The starting design was an 88-residue minibinder, two helices joined by a loop, modelled against a DUF4870 domain-containing protein from a Chloroflexota bacterium.

Target sequence: MENKSELIEQLQSLIAIKILHAIALSFSFLYGPLTGLAWIIICLKNKKFEWDASTNTINFTALVVFLVLVWTKRLLDKKIETIKSKLAG

Starting design: LQAFIDALEALLSAAFDFSRDQQLPFLKFLFDYADELEPGDGPGPGPEPEIVEPVIMMIEMFLQTEGVTVKTTREDLRLLRKLAEEEE

Computed backbone of the complex, before any changes:
């Protein structure tokens, strides 16, 4: 029972969320998997491991956030396509 | 509504450009810094290809995914703009 004006507002909101989500995904990629892998490579090259509990916690948290954002991207795209289908038909 | 759509398009373009411009140089900086700490080679080829190539592939796969997201989002914004014009 959603009218066209309501669907348009929903689509607008979802597109804005998708863009903000992409920005968050980029930052979490930079600090999670990318930084973690680079740090591991640097440690292997220098043959020394220096554990910093604060840095490792931040990296793990960013990795978890990255995985959550990848999952929610799929849900967000599905919802956008559903609204676009309702508007078309 | 049109001004908001224009702002979203600008933000989308800026976000993609920022992501692309930061990730490869950041990785290069980390490897160059590691070379400076371990004096063996100057600004040569850097780390071994077998170690570096997976990181580069990860960056490329992520950038391809972002490119698809930008393209699909741009198409969605165009649809939203058309619908907004029809509502007048």
């Amino acid at each position: 029972m959603e009218n066209k004006s309501e669907l348009i507002e929903q689509l607008q909101s979802l597109i804005a969320i998708k863009i903000l989500h992409a920005i968050a995904l980029s930052f979490s990629f930079l600090y999670g998997p990318l930084t973690g892998l680079a740090w591991i490579i640097i440690c292997l090259k220098n043959k020394k491991f220096e554990w910093d509990a604060s840095t490792n916690t931040i990296n793990f948290t960013a990795l978890v956030v990255f995985l959550v954002l990848v999952w929610t991207k799929r849900l967000l795209d599905k919802k956008i396509e559903t609204i676009k289908s309702k508007l078309a038909g | 509504l049109q001004a908001f759509i224009d702002a979203l398009e600008a933000l989308l373009s800026a976000a993609f450009d920022f992501s692309r411009d930061q990730q490869l140089p950041f990785l290069k900086f980390l490897f160059d810094y590691a070379d400076e700490l371990e004096p063996g080679d100057g600004p040569g080829p850097g780390p071994e290809p077998e170690i570096v190539e997976p990181v580069i592939m990860m960056i490329e796969m992520f950038l391809q995914t972002e490119g698809v997201t930008v393209k699909t989002t741009r198409e969605d914004l165009r649809l939203l703009r058309k619908l907004a014009e029809e509502e007048e």

Both binder helices lay along a largely hydrophobic, helical face of the target. From the first helix, L8, L11 and L12 gathered around target I19, F18 rested on target F27, and S19 and Q23 hydrogen-bonded to target S26. From the second, M58 covered target F29, P33 and L37, while F62 sat among target L25, S26, F29 and F66. Farther along, binder D76 formed a salt bridge with target K84, and binder L80 lay against target L11, Q12 and I15.

All structures and effects described here were computed rather than measured, with each effect drawn from a comparison of predicted interfaces. Each mutant was built on the best design so far, called the template, and judged against it. Swaps always refer to binder positions.

The first mutant, E38Y+F62L+L79Q, was predicted to diminish binding. In the template, loop residue E38 touched target N46, F62 occupied the patch around target F29, and L79 leaned on target K84. The mutant could not be placed reliably, so its new contacts were unknown. Losing an aromatic ring and a leucine may have cost hydrophobic contact, but no single swap could be blamed. The starting design remained the template.

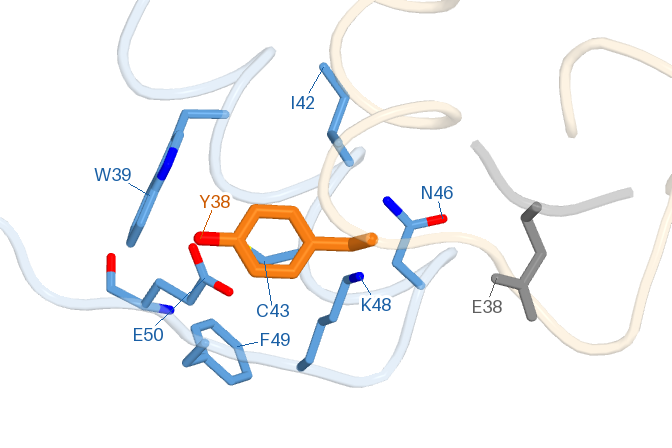
E38Y laid onto the earlier design's pose near target I42, N46 and F49, with the old side chain gray, the new one orange and target residues blue. These views use one predicted model apiece and draw its polar contacts as dashes; the text goes by what most predictions agree on, which may be fewer bonds.

With E48M+V52T+V55A, computed binding went up. Loop position 48 had no lasting contact before or after, T52 just grazed target I41, and A55 kept the valine's contact with target L37. Elsewhere, binder L27 and F31 newly reached target L34 and A38, respectively. A smaller side chain at 55 may have let the first helix settle closer, although that swap was not tested alone. All three were carried forward.

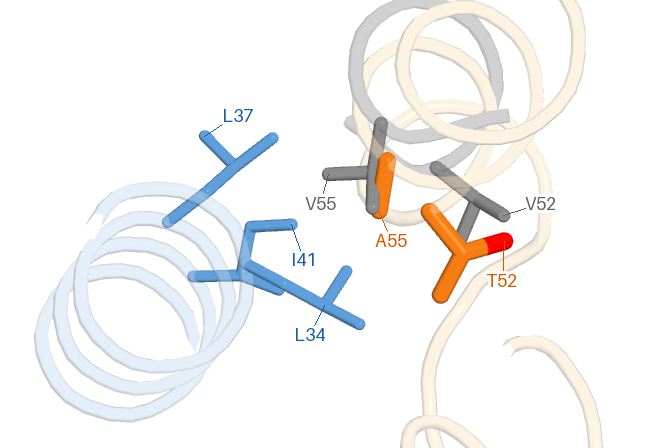
V55A and V52T beside target L34, L37 and I41.

L12N+E66Q+A84V was predicted to boost binding and became the template. Binder N12 stayed against target I19 despite being polar, and V84 began to brush target I8. Where E66 had hydrogen-bonded to target S26, Q66 bonded to the backbone of target A22. Glutamine can donate a hydrogen bond to a backbone carbonyl, which charged glutamate cannot, and a neutral amide was plausibly easier to bury on this greasy surface.

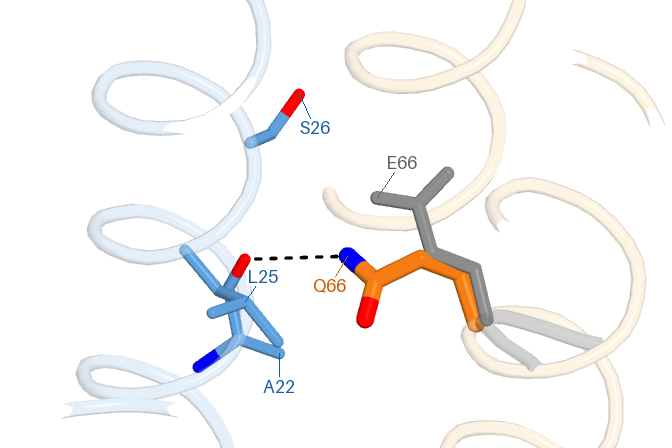
E66Q with target A22, L25 and S26.

Computed binding went down sharply for F62W+T73E+L77I, which was discarded. The template's F62 lay in the patch around target F29, T73 on target I19 and L77 on target I15; the mutant had no dependable placement. Tryptophan may have been too bulky for the site, or glutamate may have brought an unwelcome charge against a hydrophobic side chain.

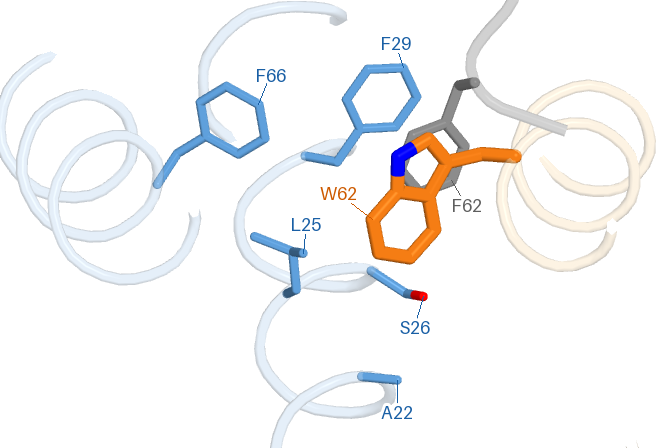
F62W among target L25, S26, F29 and F66.

The mutant F62L+L79F+L83F was predicted to diminish binding, and the template stood. Binder L62 held on to target F29 but let go of target L25, S26 and F66. The new phenylalanines reached farther than the leucines had, F79 adding target L11 and L87, and F83 adding target K4 and L87. Those gains apparently did not cover the losses, of which the ring at 62 seemed the most important.

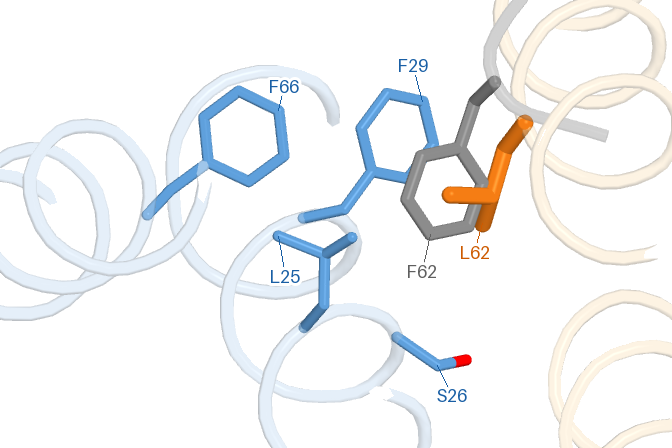
F62L facing target L25, S26, F29 and F66.

For N12M+S19H+M48R, computed binding went far down, and none of the swaps was kept. Binder N12 had rested on target I19, S19 had hydrogen-bonded to target S26, and M48 had only skimmed target L44. No trustworthy arrangement emerged for the mutant. One possible reason was that histidine needed more room than the serine's close approach to target S26 allowed.

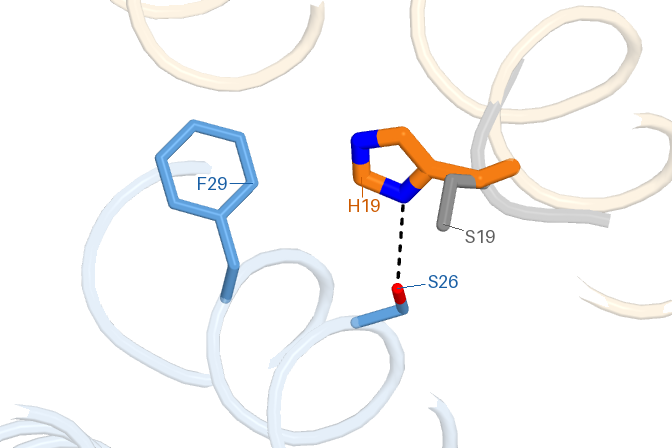
S19H near target S26 and F29.

F4S+N12M+I59Y was predicted to diminish binding greatly and was set aside. Shrinking binder F4 to serine left only a faint touch on target Q12, while M12 still lay on target I19. Binder I59 had been seated against target F29 and L34, but Y59 merely grazed the former. A larger residue making less contact suggested a poor fit, though the missing ring at position 4 could have mattered as much.

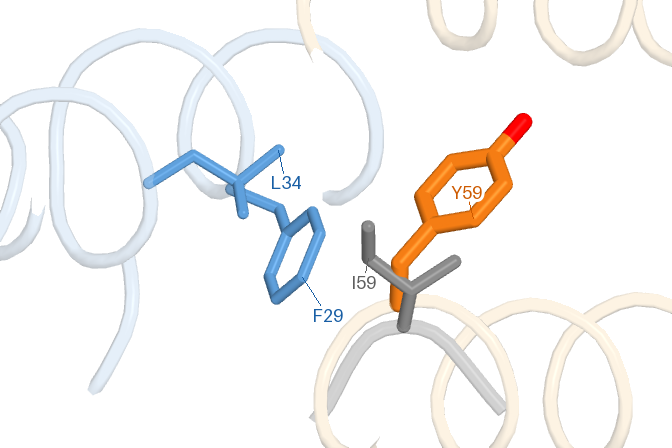
I59Y beside target F29 and L34.

With N12T+F18K+I59Y, computed binding again went down steeply, leaving the template in place. Binder N12 had contacted target I19, and F18 had covered target S26 and F27, but the mutant's position was too uncertain to read. Lysine at 18 replaced an aromatic partner for target F27 with a charge. I59Y had now appeared in two large predicted losses, which made it suspect without isolating it.

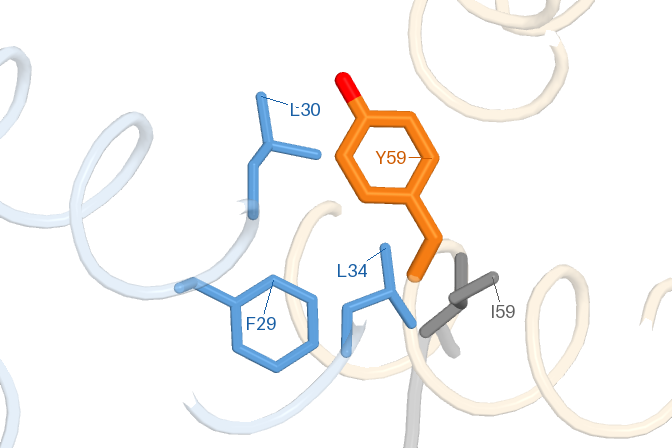
I59Y with target F29, L30 and L34.

L1S+I59T+L79F was predicted to boost binding, and all three swaps entered the template. Position 1 remained marginal, and T59 kept only light contact with target F29 and L34. Binder F79 spread beyond target K84 onto target L11 and L87, and binder D76 gained a salt bridge with target K18. The broader hydrophobic cover at 79 was the likeliest benefit. Since reduced contact at 59 was tolerated here, any earlier harm from tyrosine probably came from its bulk.

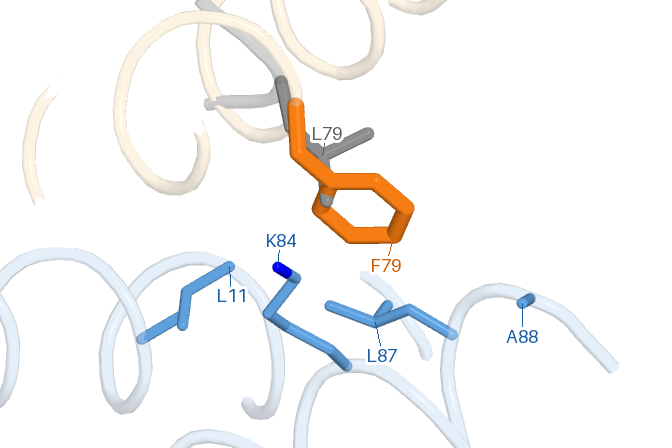
L79F among target L11, K84, L87 and A88.

Computed binding went up with S19V+L77I+E87N, which was also carried forward. Binder V19 traded a hydrogen bond to target S26 for packing against the same residue. I77 stayed on target I15, and N87 remained at the fringe near target K4 and I8. Along the first helix, binder F26 gained target Y31 and binder L30 gained target L34, while some other contacts lapsed. Position 19 thus seemed to need compactness more than a hydroxyl.

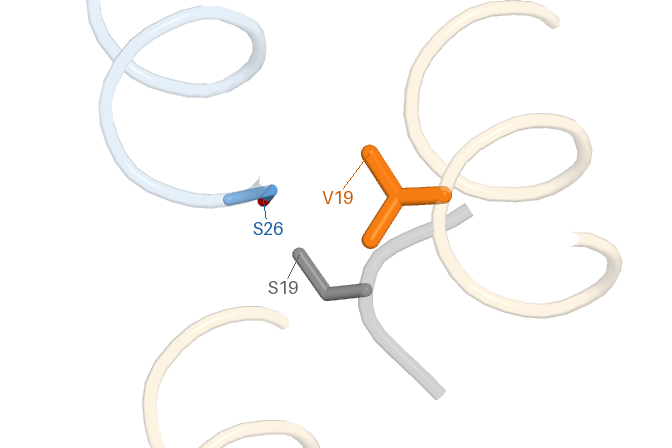
S19V next to target S26.

Q23L+F26A+L30I left computed binding about unchanged and was not adopted. Binder L23 pressed more fully on target L30 than the glutamine had. However, A26 gave up target L30, Y31 and L34, and binder I30 lost the leucine's hold on target L34, T35 and A38. Either gains at 23 and elsewhere offset these losses, or this stretch contributed less than its contacts suggested.

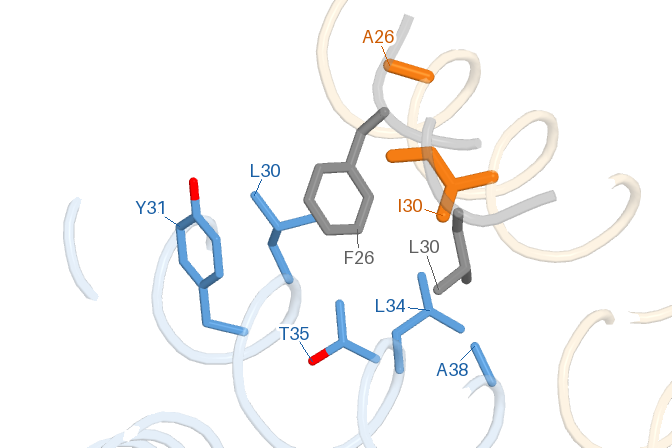
F26A and L30I opposite target L30, Y31, L34, T35 and A38.

The combination L11F+V70F+L83A was predicted to boost binding and became the template. Binder F11 extended from target I19 to target L20 and I23, and F70 reached target A22, where valine had made no stable contact. A83 retained just a light touch on target I8 and L87. The rings probably paid for that retreat by covering hydrophobic surface that shorter side chains had left open.

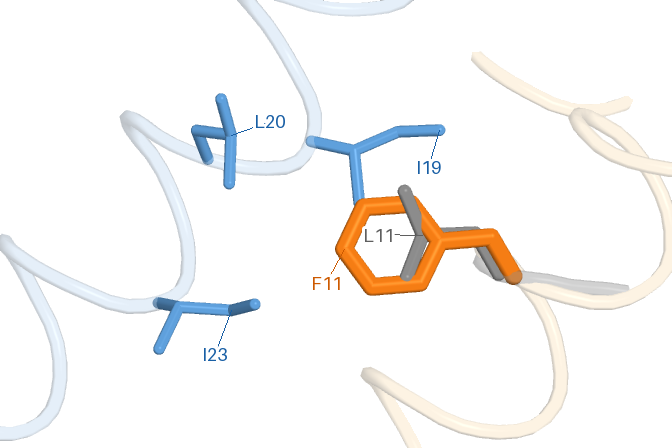
L11F against target I19, L20 and I23.

E38D+A55K+F62V sent computed binding far down and was rejected. Binder D38 replaced packing on target K45 with a backbone hydrogen bond. K55 lost the alanine's slight contact with target L34 and L37, and V62 kept target F29 while losing target L25 and S26. This fitted the earlier results of shrinking position 62, although a lysine beside hydrophobic residues may have added its own penalty.

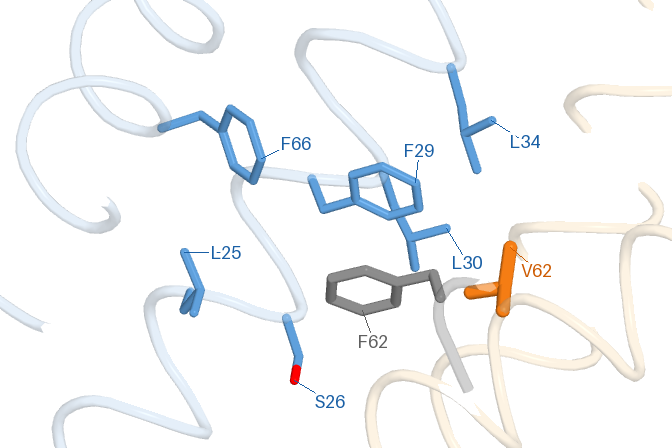
F62V with target L25, S26, F29 and F66.

For Q2L+S13G+R78E, computed binding held roughly steady, so the template was retained. None of these positions engaged the target consistently, before or after. Even a charge reversal and a glycine, which usually destabilizes a helix, made little predicted difference, presumably because they lay outside the interface.

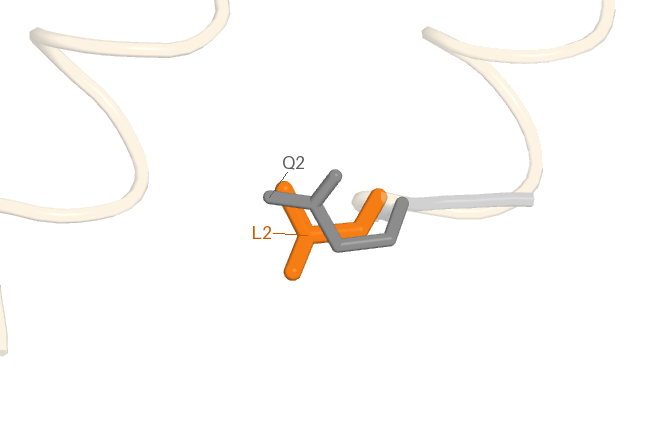
Q2L, with no target residue close enough to be drawn.

G44N+G67D+E86A was predicted to leave binding essentially level and was not kept. Neither the old nor the new residues made regular contact with the target, whether in the loop at 44 or in the second helix at 67 and 86. Binder F62 picked up target F66, showing that an added contact need not bring a predicted gain.

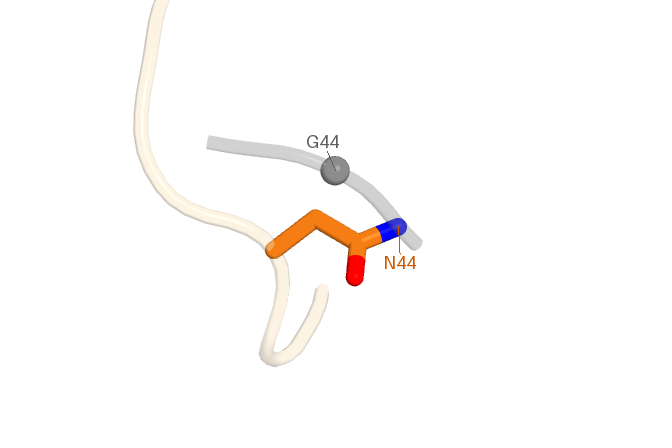
G44N, with no target residue near enough to appear.

With L8Q+M48W+L80M, computed binding went down, and the template stayed. Binder Q8 kept target I15 and hydrogen-bonded to the backbone of target Q12, but lost target A16. W48 added target I42 to its contact with target K45, and M80 touched the same residues as the leucine. Binder F11 also slipped off target I23, so a polar residue at 8 may have unsettled the first helix.

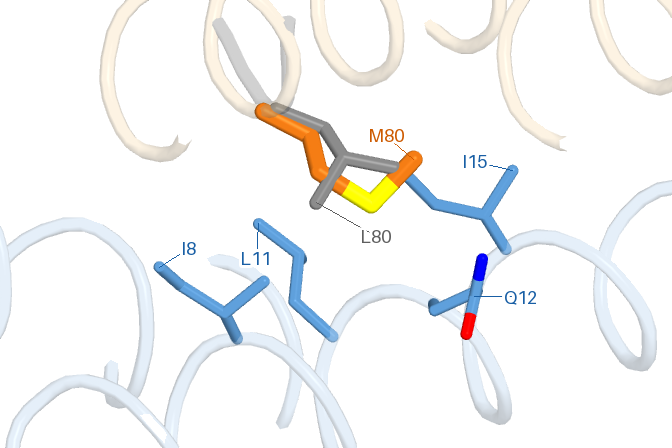
L80M beside target I8, L11, Q12 and I15.

L8W+M58L+V84Y was predicted to diminish binding and was dropped. Binder W8 added target Q12 to the leucine's contacts, and Y84 hydrogen-bonded to that glutamine while staying on target I8. Binder L58, however, retained only target F29, losing target P33, L34 and L37. Branched leucine probably could not match methionine's flexible reach, though binder F11 again lost target I23, and the swap at 8 may have shared the blame.

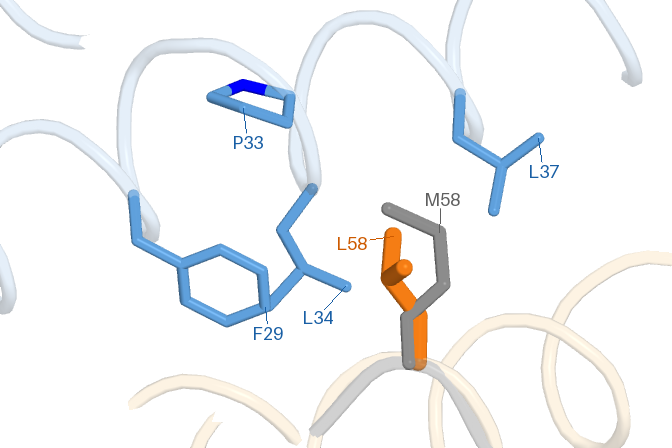
M58L among target F29, P33, L34 and L37.

The best design overall was therefore the template completed by L11F+V70F+L83A. It also carried E48M+V52T+V55A, L12N+E66Q+A84V, L1S+I59T+L79F and S19V+L77I+E87N. Its interface was modelled with confidence, and its predicted binding was far better than that of the starting design.

Final design: SQAFIDALEAFNSAAFDFVRDQQLPFLKFLFDYADELEPGDGPGPGPMPEITEPAIMMTEMFLQTQGVTFKTTREDIRFLRKAVEENE

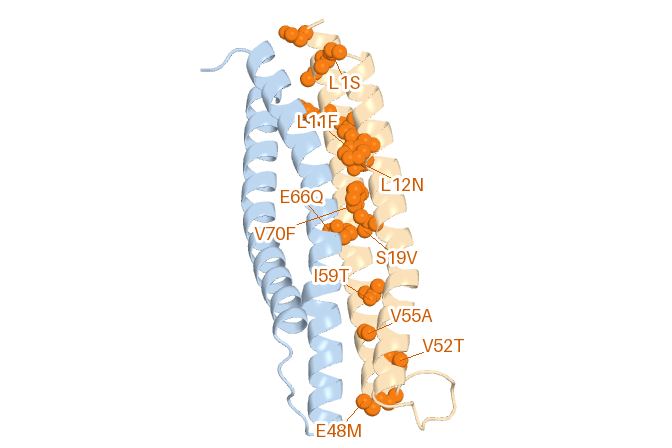
The whole final complex, with the target pale blue, the binder pale orange and side chains that differ from the start as orange spheres.

Taken together, the predictions favored broad hydrophobic cover of the target's helices. At the centre, they preferred phenylalanine at binder position 62 against target L25, S26 and F29, and methionine at 58 reaching target P33, L34 and L37. Further rings accompanied gains at 11, over target I19, L20 and I23, at 70, on target A22, and at 79, against target L11, K84 and L87. The best design also retained F4, L8, F18 and L80, with compact residues at 19, 55 and 59. Its polar anchors were Q66, hydrogen-bonded to the backbone of target A22 and to target S26, T72, bonded to target K18, and D76, paired with target K18 and K84.

Because swaps came in groups, the warnings remained inferences. The predictions disfavored mutants that shrank or enlarged the ring at 62, shortened the reach at 58, replaced the leucine at 8, put bulky rings at 19 or 59, or set charges against hydrophobic target surface at 18, 55 or 73.